Side-chain replacements in a minibinder against a DUF5615 protein

The starting design was a 66-residue minibinder that laid one strand alongside the C-terminal strand of its target, a DUF5615 domain-containing protein from Cyanobacteriota, and rested a helix against a neighboring target helix. All structures and binding outcomes described here were computed, and none was measured in an experiment.

Target sequence: MRILLDAQLPRSLVRPLQALGCDVLHTLDLPAGNRSSDQMISAIADHDQRVVFSKDADFVRSHLLRGTPARLLIVTTGNIGNPDPTALLLRALPELIHLFESHVLIELSRKALVIRL

Starting binder sequence: DPIRFEFINGIPSLVATDEELARRVLEEINRFAKKKGVVASEVAAGRAPISPREFVRQFLEWYRRQ

Modelled complex:
Amino acid sequence: MRILLDAQLPRSLVRPLQALGCDVLHTLDLPAGNRSSDQMISAIADHDQRVVFSKDADFVRSHLLRGTPARLLIVTTGNIGNPDPTALLLRALPELIHLFESHVLIELSRKALVIRL
Amino acid sequence: DPIRFEFINGIPSLVATDEELARRVLEEINRFAKKKGVVASEVAAGRAPISPREFVRQFLEWYRRQ
Repeated sequence: MRILLDAQLPRSLVRPLQALGCDVLHTLDLPAGNRSSDQMISAIADHDQRVVFSKDADFVRSHLLRGTPARLLIVTTGNIGNPDPTALLLRALPELIHLFESHVLIELSRKALVIRL
Repeated sequence: DPIRFEFINGIPSLVATDEELARRVLEEINRFAKKKGVVASEVAAGRAPISPREFVRQFLEWYRRQ
């Protein structure tokens, strides 16, 4: 699976996701770096056929209203501070790879997976 | 309950506590849709003769009998 990580997700995710067989790009490694807008991130991801991984619900609004980003994972870490989503993502990744073959909007938390039909 | 369906922003969504279970249920949804002569994504989009709510209701009834 090809992935574009939003800037709110840690760059330390890149290597573990690559080790699981993904082609991974982080927003901070884009030419605009942390000046990349949500619109720019979505356009790059769609051009490169990447799933956007983000914590930012504004991407859900863009997906539903404008159809971009075309494929989106939203990660929520719940009410416990700002915990590192690494373990959650790495555990879920094998099934997420399969799910994104046929689905375009998925929300992942510690309690549940939500899949738009 | 390990799975349920919710309408989030008017879109039927599968809510599951387990990723592998979610994938298996989605496969069963597609199998059920094929038996009904419809495509699950087109039903969800409102482009099929059966409404999304009726489809989910019929699927759950069928699924529980398996």

The binder's second strand formed backbone hydrogen bonds from P12, L14 and A16 to target L117, I115 and L113, respectively. Along the same strand, I11 and S13 lay against target R116, and V15 against target V114. In the binder's first helix, E19 and R23 formed salt bridges with target R91 and E95, respectively, while L26 met target H103 and I115. Binder F5 and A44 flanked the target's terminal L117, and binder N9 reached from a loop to target L64. Each mutant was made from, and compared with, the parent sequence, meaning the best design up to that point.

The first mutant combined F5→L in the first strand with A44→I in the second helix. Both original residues touched target L117. Computed binding went down. I44 still met L117, but L5 only grazed it. The aromatic ring may have covered the target's terminal leucine better, although the effects of the two replacements could not be separated.

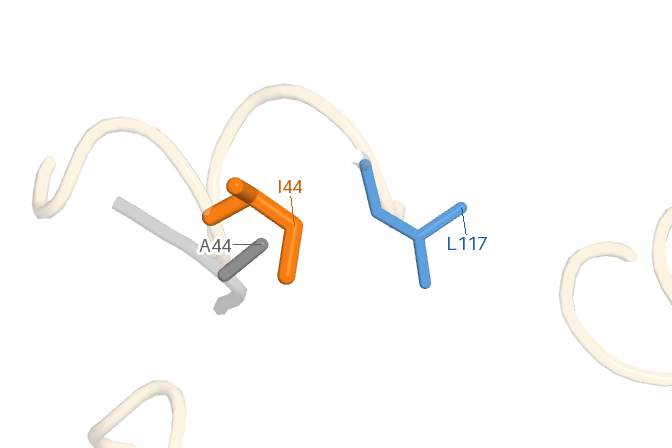
Binder A44→I beside target L117, with the old side chain in gray, the new one in orange and the target residue in blue. The close-ups each come from a single predicted structure, whose polar contacts are dashed; the text goes by what most predictions agree on, which may be fewer bonds.

The replacement E20→R changed a glutamate in the first helix that made only glancing contact with target E95. Predicted affinity was much higher, and this mutant became the parent sequence. R20 lay against E95 and formed a salt bridge with it, while binder N9 and R23 gained hydrogen bonds to target R116 and H98, respectively. The likely explanation was that repulsion between two acidic side chains had given way to attraction.

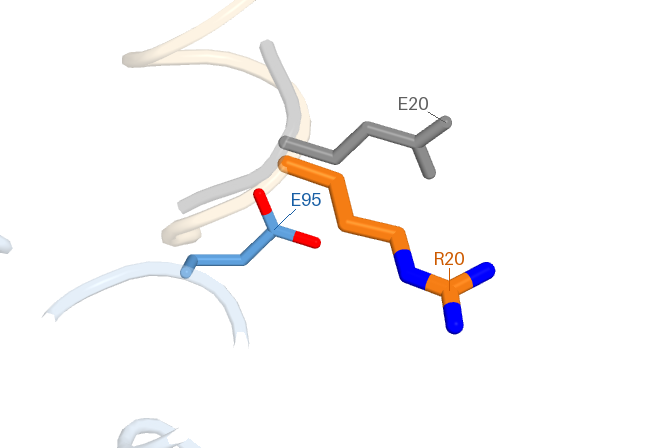
Binder E20→R beside target E95.

Next, L14→F was paired with E19→K. L14 had bonded through its backbone to target I115, and E19 had bridged to target R91 while touching A92, E95 and L113. Computed binding fell steeply, and the mutant could not be placed reliably on the target. A lysine near R91 may have been repelled, or the larger ring may have crowded the paired strands.

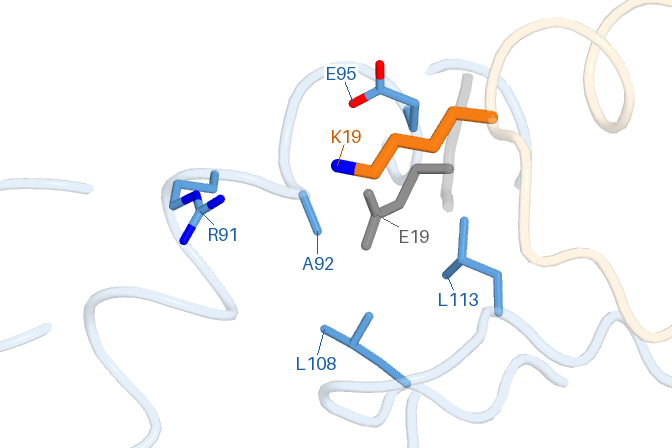
Binder E19→K among target R91, A92, E95, L108 and L113.

In the second strand, V15→L lengthened a side chain that rested on target V114. The result was a much lower predicted affinity, with no dependable model of the complex. Valine branches at its β-carbon and favors an extended backbone, so leucine may have supported the strand less well or fitted poorly against V114.

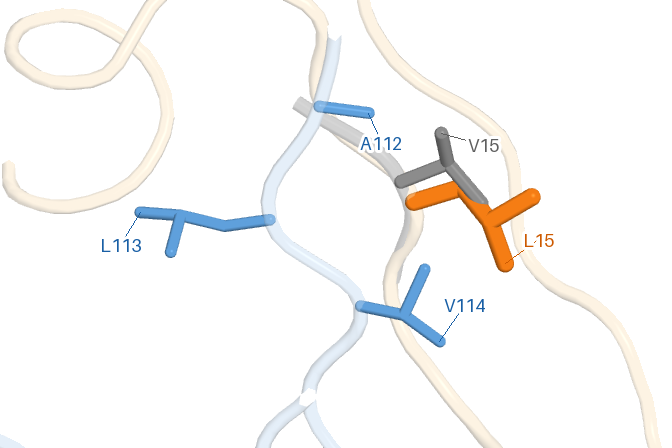
Binder V15→L opposite target A112, L113 and V114.

Another mutant carried I11→Y and R23→Y. In the parent sequence, I11 touched target R116, while R23 bridged to target E95, hydrogen-bonded to H98 and lay against H98 and L99. Predicted affinity was lower. Y11 kept its contact with R116 and reached target L117, bonding to its backbone, but Y23 retained only a contact with H98, and binder I8 and N9 lost contacts. Losing the arginine's polar interactions plausibly outweighed anything gained in the strand.

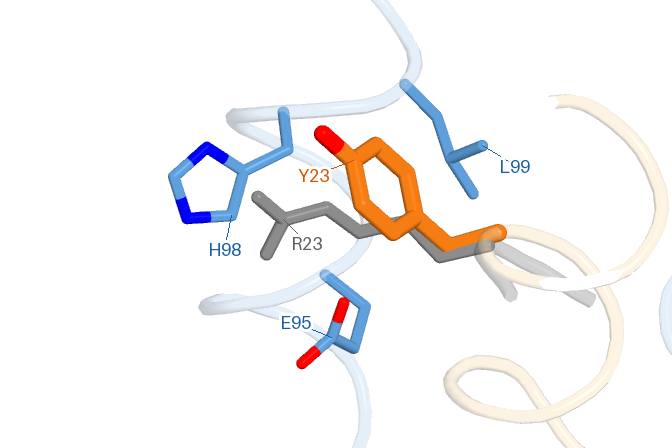
Binder R23→Y beside target E95, H98 and L99.

S13→I and L26→N together changed a strand residue lying on target R116 and a helix residue lying on target H103 and I115. Computed binding went down sharply, and the binder's position became uncertain. A polar asparagine would be a poor partner for the hydrophobic I115, though the isoleucine at position 13 may also have contributed.

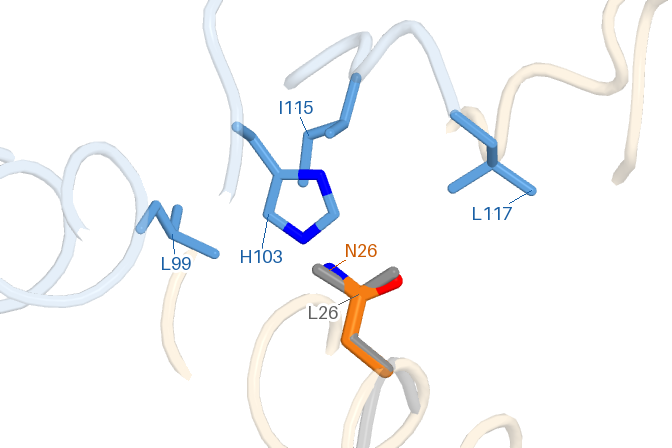
Binder L26→N, laid onto the earlier design's pose, with target L99, H103, I115 and L117.

A22→G removed a methyl group in the first helix that lightly brushed target L113 and I115. Predicted affinity was far lower, and no bound arrangement emerged with confidence. So light a contact hardly explained the loss, but glycine also makes a backbone more flexible and may have destabilized the helix.

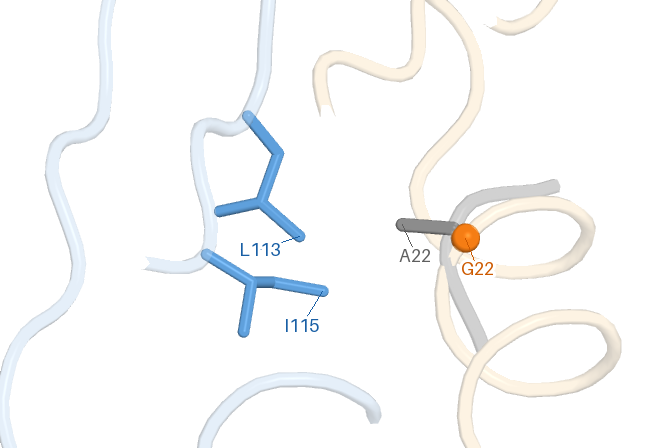
Binder A22→G near target L113 and I115.

In the first strand, I8→Q put a polar side chain in place of one that touched target R116 in the parent sequence. Computed binding was essentially unchanged, and the replacement was not carried forward. Q8 just reached target L64, binder N9 and S13 lost contacts, and binder R23 settled against target E95. These shifts may have offset one another, or the lost contacts may have mattered little.

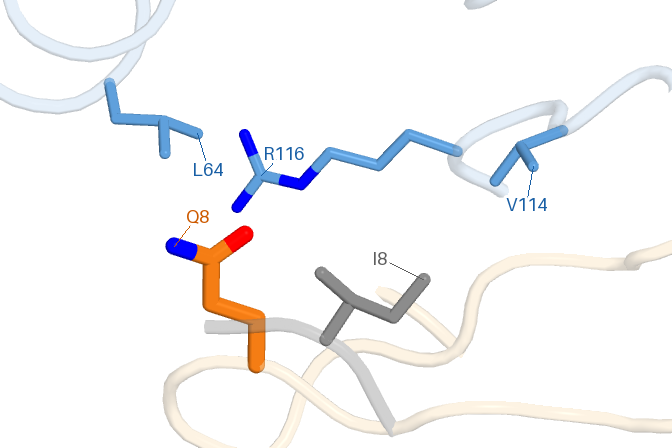
Binder I8→Q with target L64, V114 and R116.

L14→W placed the largest aromatic side chain on the residue whose backbone paired with target I115. A large drop in computed binding followed, leaving no trustworthy picture of the interface. Tryptophan can make the same backbone hydrogen bonds as leucine, so its bulk was the more likely difficulty.

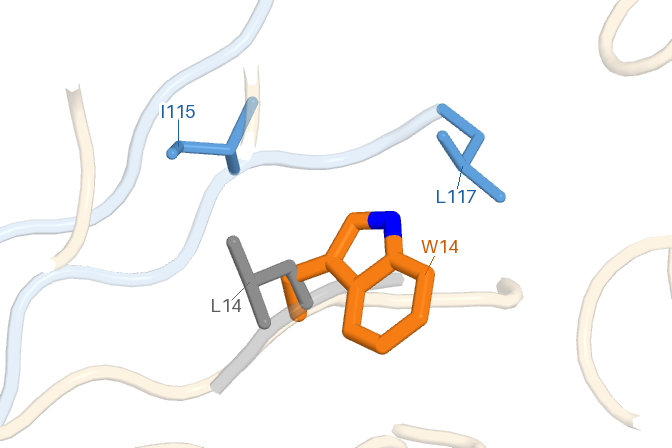
Binder L14→W near target I115 and L117.

I11→M was then combined with L14→Y, altering the residues that touched target R116 and paired with target I115. This mutant had a much lower predicted affinity and no well-defined position on the target. The methionine's share was unknown, but phenylalanine, tryptophan and tyrosine at position 14 had now all accompanied large losses, suggesting too little room for a ring.

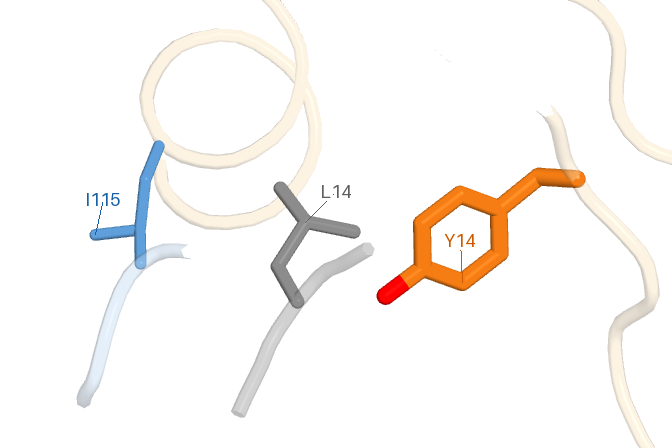
Binder L14→Y, laid onto the earlier design's pose, beside target I115.

A22→M extended the small helix residue that skimmed target L113 and I115. Computed binding dropped greatly, and the complex could not be modelled with confidence. Methionine probably needed more space than the site offered. Together with the glycine mutant, this suggested that alanine suited the position by being both compact and favorable to a helix.

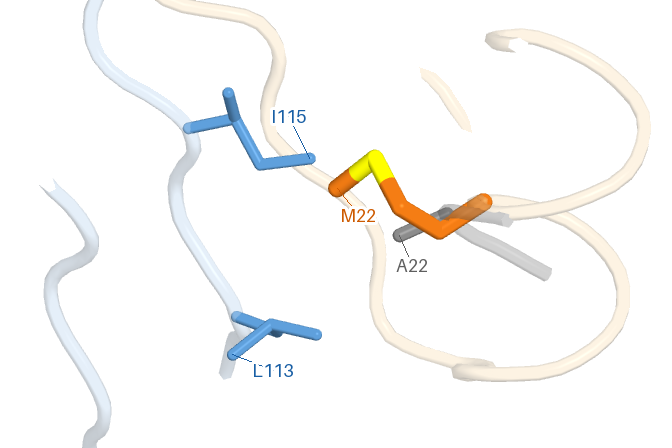
Binder A22→M near target L113 and I115.

R20→D exchanged the arginine that formed a salt bridge with target E95 for a short acidic residue. Predicted affinity was much lower. D20 brought its negative charge close to E95, binder N9 lost its contacts with target L64 and R116, and binder R23 lost its hydrogen bond to target H98. Both acids had now fared far worse than arginine here, which pointed to charge as the cause.

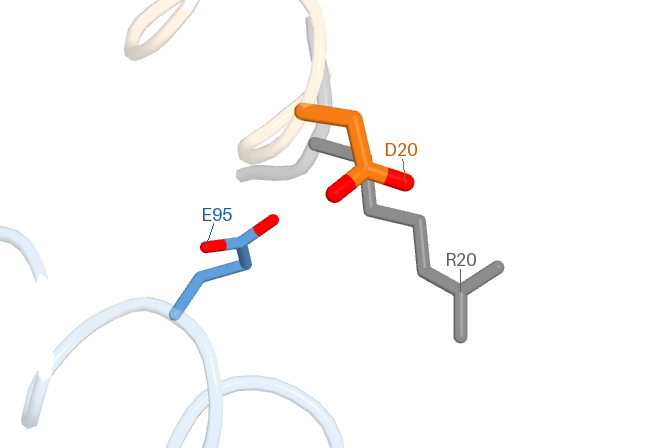
Binder R20→D beside target E95.

A further mutant joined V15→I to R23→Y. V15 had rested on target V114, and R23 had engaged target E95, H98 and L99. Computed binding went down by a wide margin. I15 still touched V114 and Y23 still touched H98 and L99, but the salt bridge and hydrogen bond of R23 were gone, as was the bond from binder N9 to target R116. Losing the positive charge was a likely cost, although the larger side chain at position 15 may have added to it.

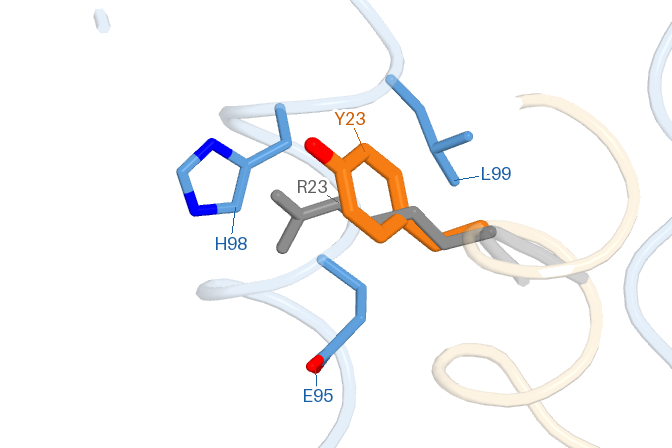
Binder R23→Y with target E95, H98 and L99.

A16→D introduced a charge at the strand residue whose backbone bonded to target L113. Predicted affinity was far below that of the parent sequence, and no reliable complex was obtained. Aspartate is a poor strand former, and its carboxylate would be costly to shield from water beside a leucine. Either effect could have disturbed the pairing.

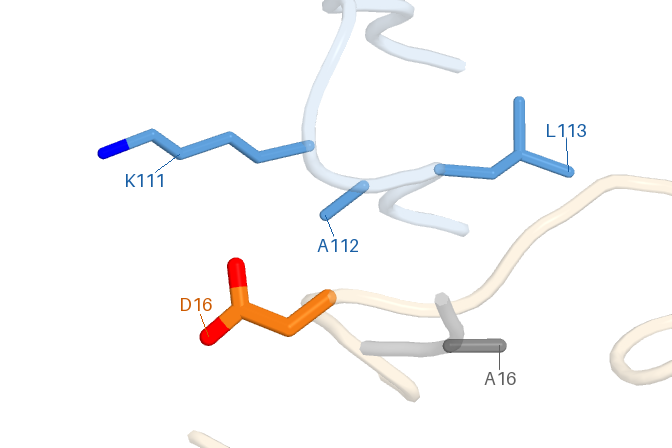
Binder A16→D, laid onto the earlier design's pose, with target K111, A112 and L113.

A16→F and E19→M were made together, changing the backbone partner of target L113 and the glutamate that bridged to target R91. Computed binding decreased markedly. F16 kept the backbone bond and reached target I115, while M19 touched target A92 and L113 without a salt bridge. Binder I8, I11 and L14 gained contacts, but F5 parted from target L117 and R20 from target E95. The ring may have shifted the binder enough to trade valuable interactions for lesser ones.

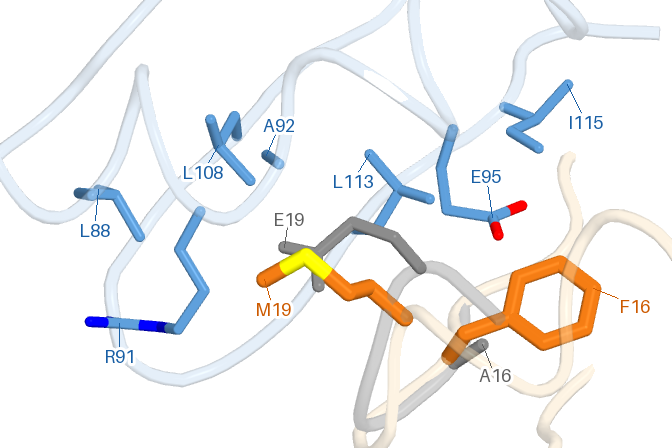
Binder E19→M and A16→F with target residues including R91, A92, E95, L113 and I115.

I11→E and R23→K replaced the isoleucine resting on target R116 and the arginine engaging target E95, H98 and L99. A steep fall in computed binding followed, and the binder could not be positioned with any certainty. Lysine kept the positive charge but may have lacked the reach and hydrogen-bonding capacity to hold both E95 and H98. The glutamate, a weaker strand former than isoleucine, could equally have been responsible.

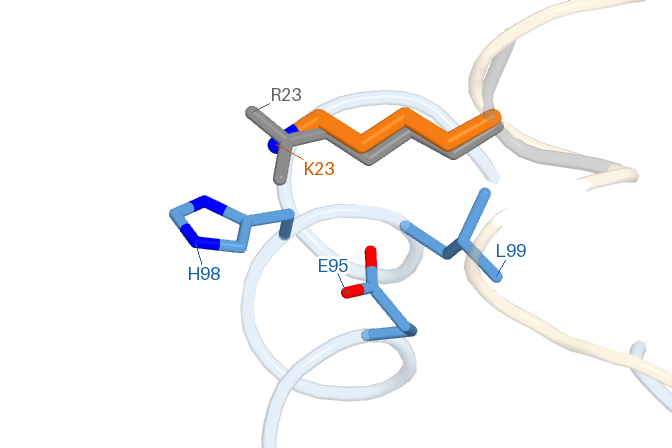
Binder R23→K, laid onto the earlier design's pose, with target E95, H98 and L99.

P12→S changed the second-strand proline that lay against target L117 and shared a backbone hydrogen bond with it. Predicted affinity was far lower, and the modelled complex was unreliable. Proline's ring both restricts the backbone and offers a nonpolar surface, so the flexible, polar serine may have loosened this end of the strand pairing.

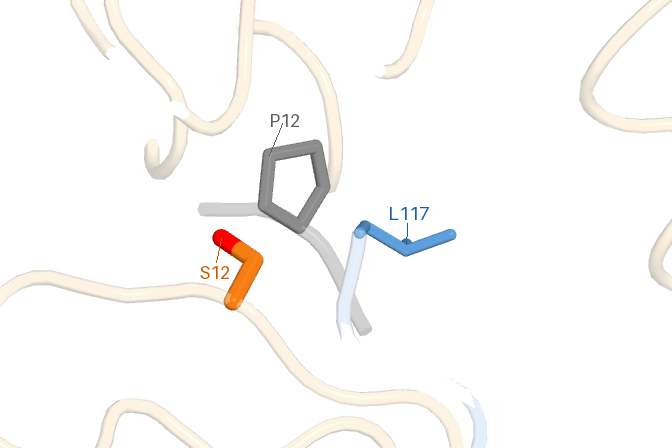
Binder P12→S beside target L117.

A16→F was also paired with A22→V, enlarging both the alanine bonded to target L113 and the alanine that brushed target L113 and I115. Predicted affinity was again much lower. F16 kept its backbone bond and touched I115, and V22 met target E95 and L99, but binder F5, N9 and E19 lost contacts with target L117, L64 and A92, respectively. Added bulk at either position may have kept the rest of the binder from seating closely.

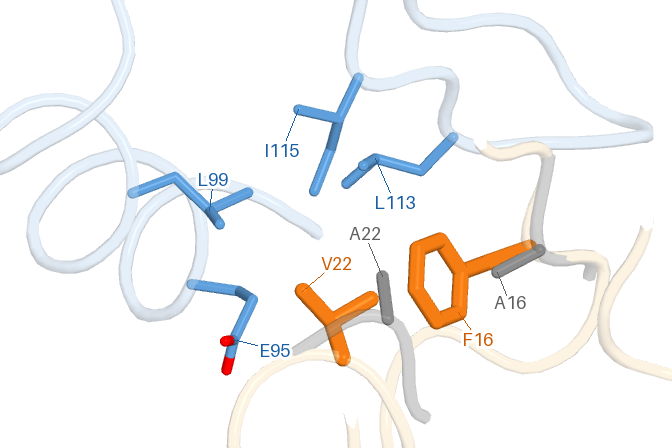
Binder A16→F and A22→V among target E95, L99, L113 and I115.

I11→R and E19→A changed the strand residue lying on target R116 and the helix residue that bridged to target R91 and touched A92, E95 and L113. Computed binding went up, and both replacements entered the parent sequence. Despite the nearby like charge, R11 lay against target R116 and L117 and hydrogen-bonded to the backbone of L117. A19 touched only E95. Binder I8 exchanged its packing against R116 for a backbone hydrogen bond, R23 added packing against E95, and N9 lost its contacts. Arginine may have secured the target's chain end, or alanine may have relieved repulsion near E95, but neither replacement was tested alone.

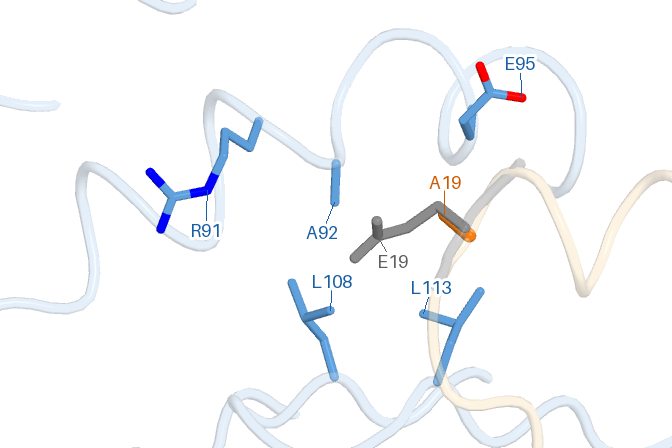
Binder E19→A among target R91, A92, E95, L108 and L113.

This mutant was the best design overall. It carried I11→R, E19→A and E20→R, its interface was modelled with confidence, and its predicted affinity was much higher than that of the starting design.

Final binder sequence: DPIRFEFINGRPSLVATDARLARRVLEEINRFAKKKGVVASEVAAGRAPISPREFVRQFLEWYRRQ

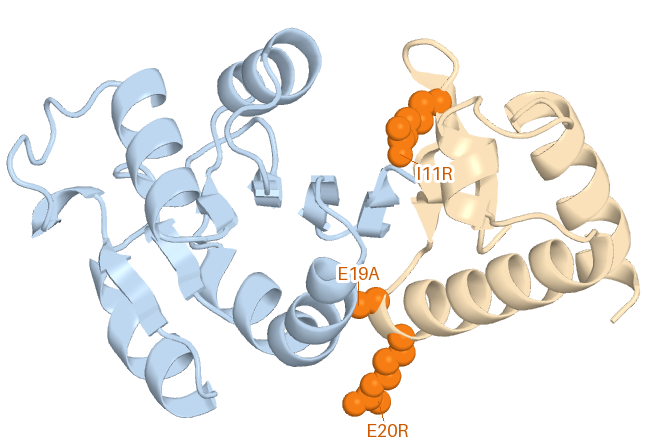
The whole final complex, with the target in pale blue, the binder in pale orange and the side chains that differ from the start as orange spheres.

The predictions favored a binder that paired a strand with target residues 113 to 117 through the nonpolar P12, L14, V15 and A16, with binder F5 and A44 flanking target L117. In the binder's first helix, they favored arginines at 20 and 23 facing target E95, a compact alanine at 22 and, less certainly, a hydrophobic leucine at 26. Arginine at 11 and alanine at 19 were favored as a pair. The predictions argued against acids at binder positions 16 and 20, aromatic rings at 14, 16 and 23, serine at 12, larger side chains at 15, and either glycine or added bulk at 22, although several of these warnings rested only on double mutants.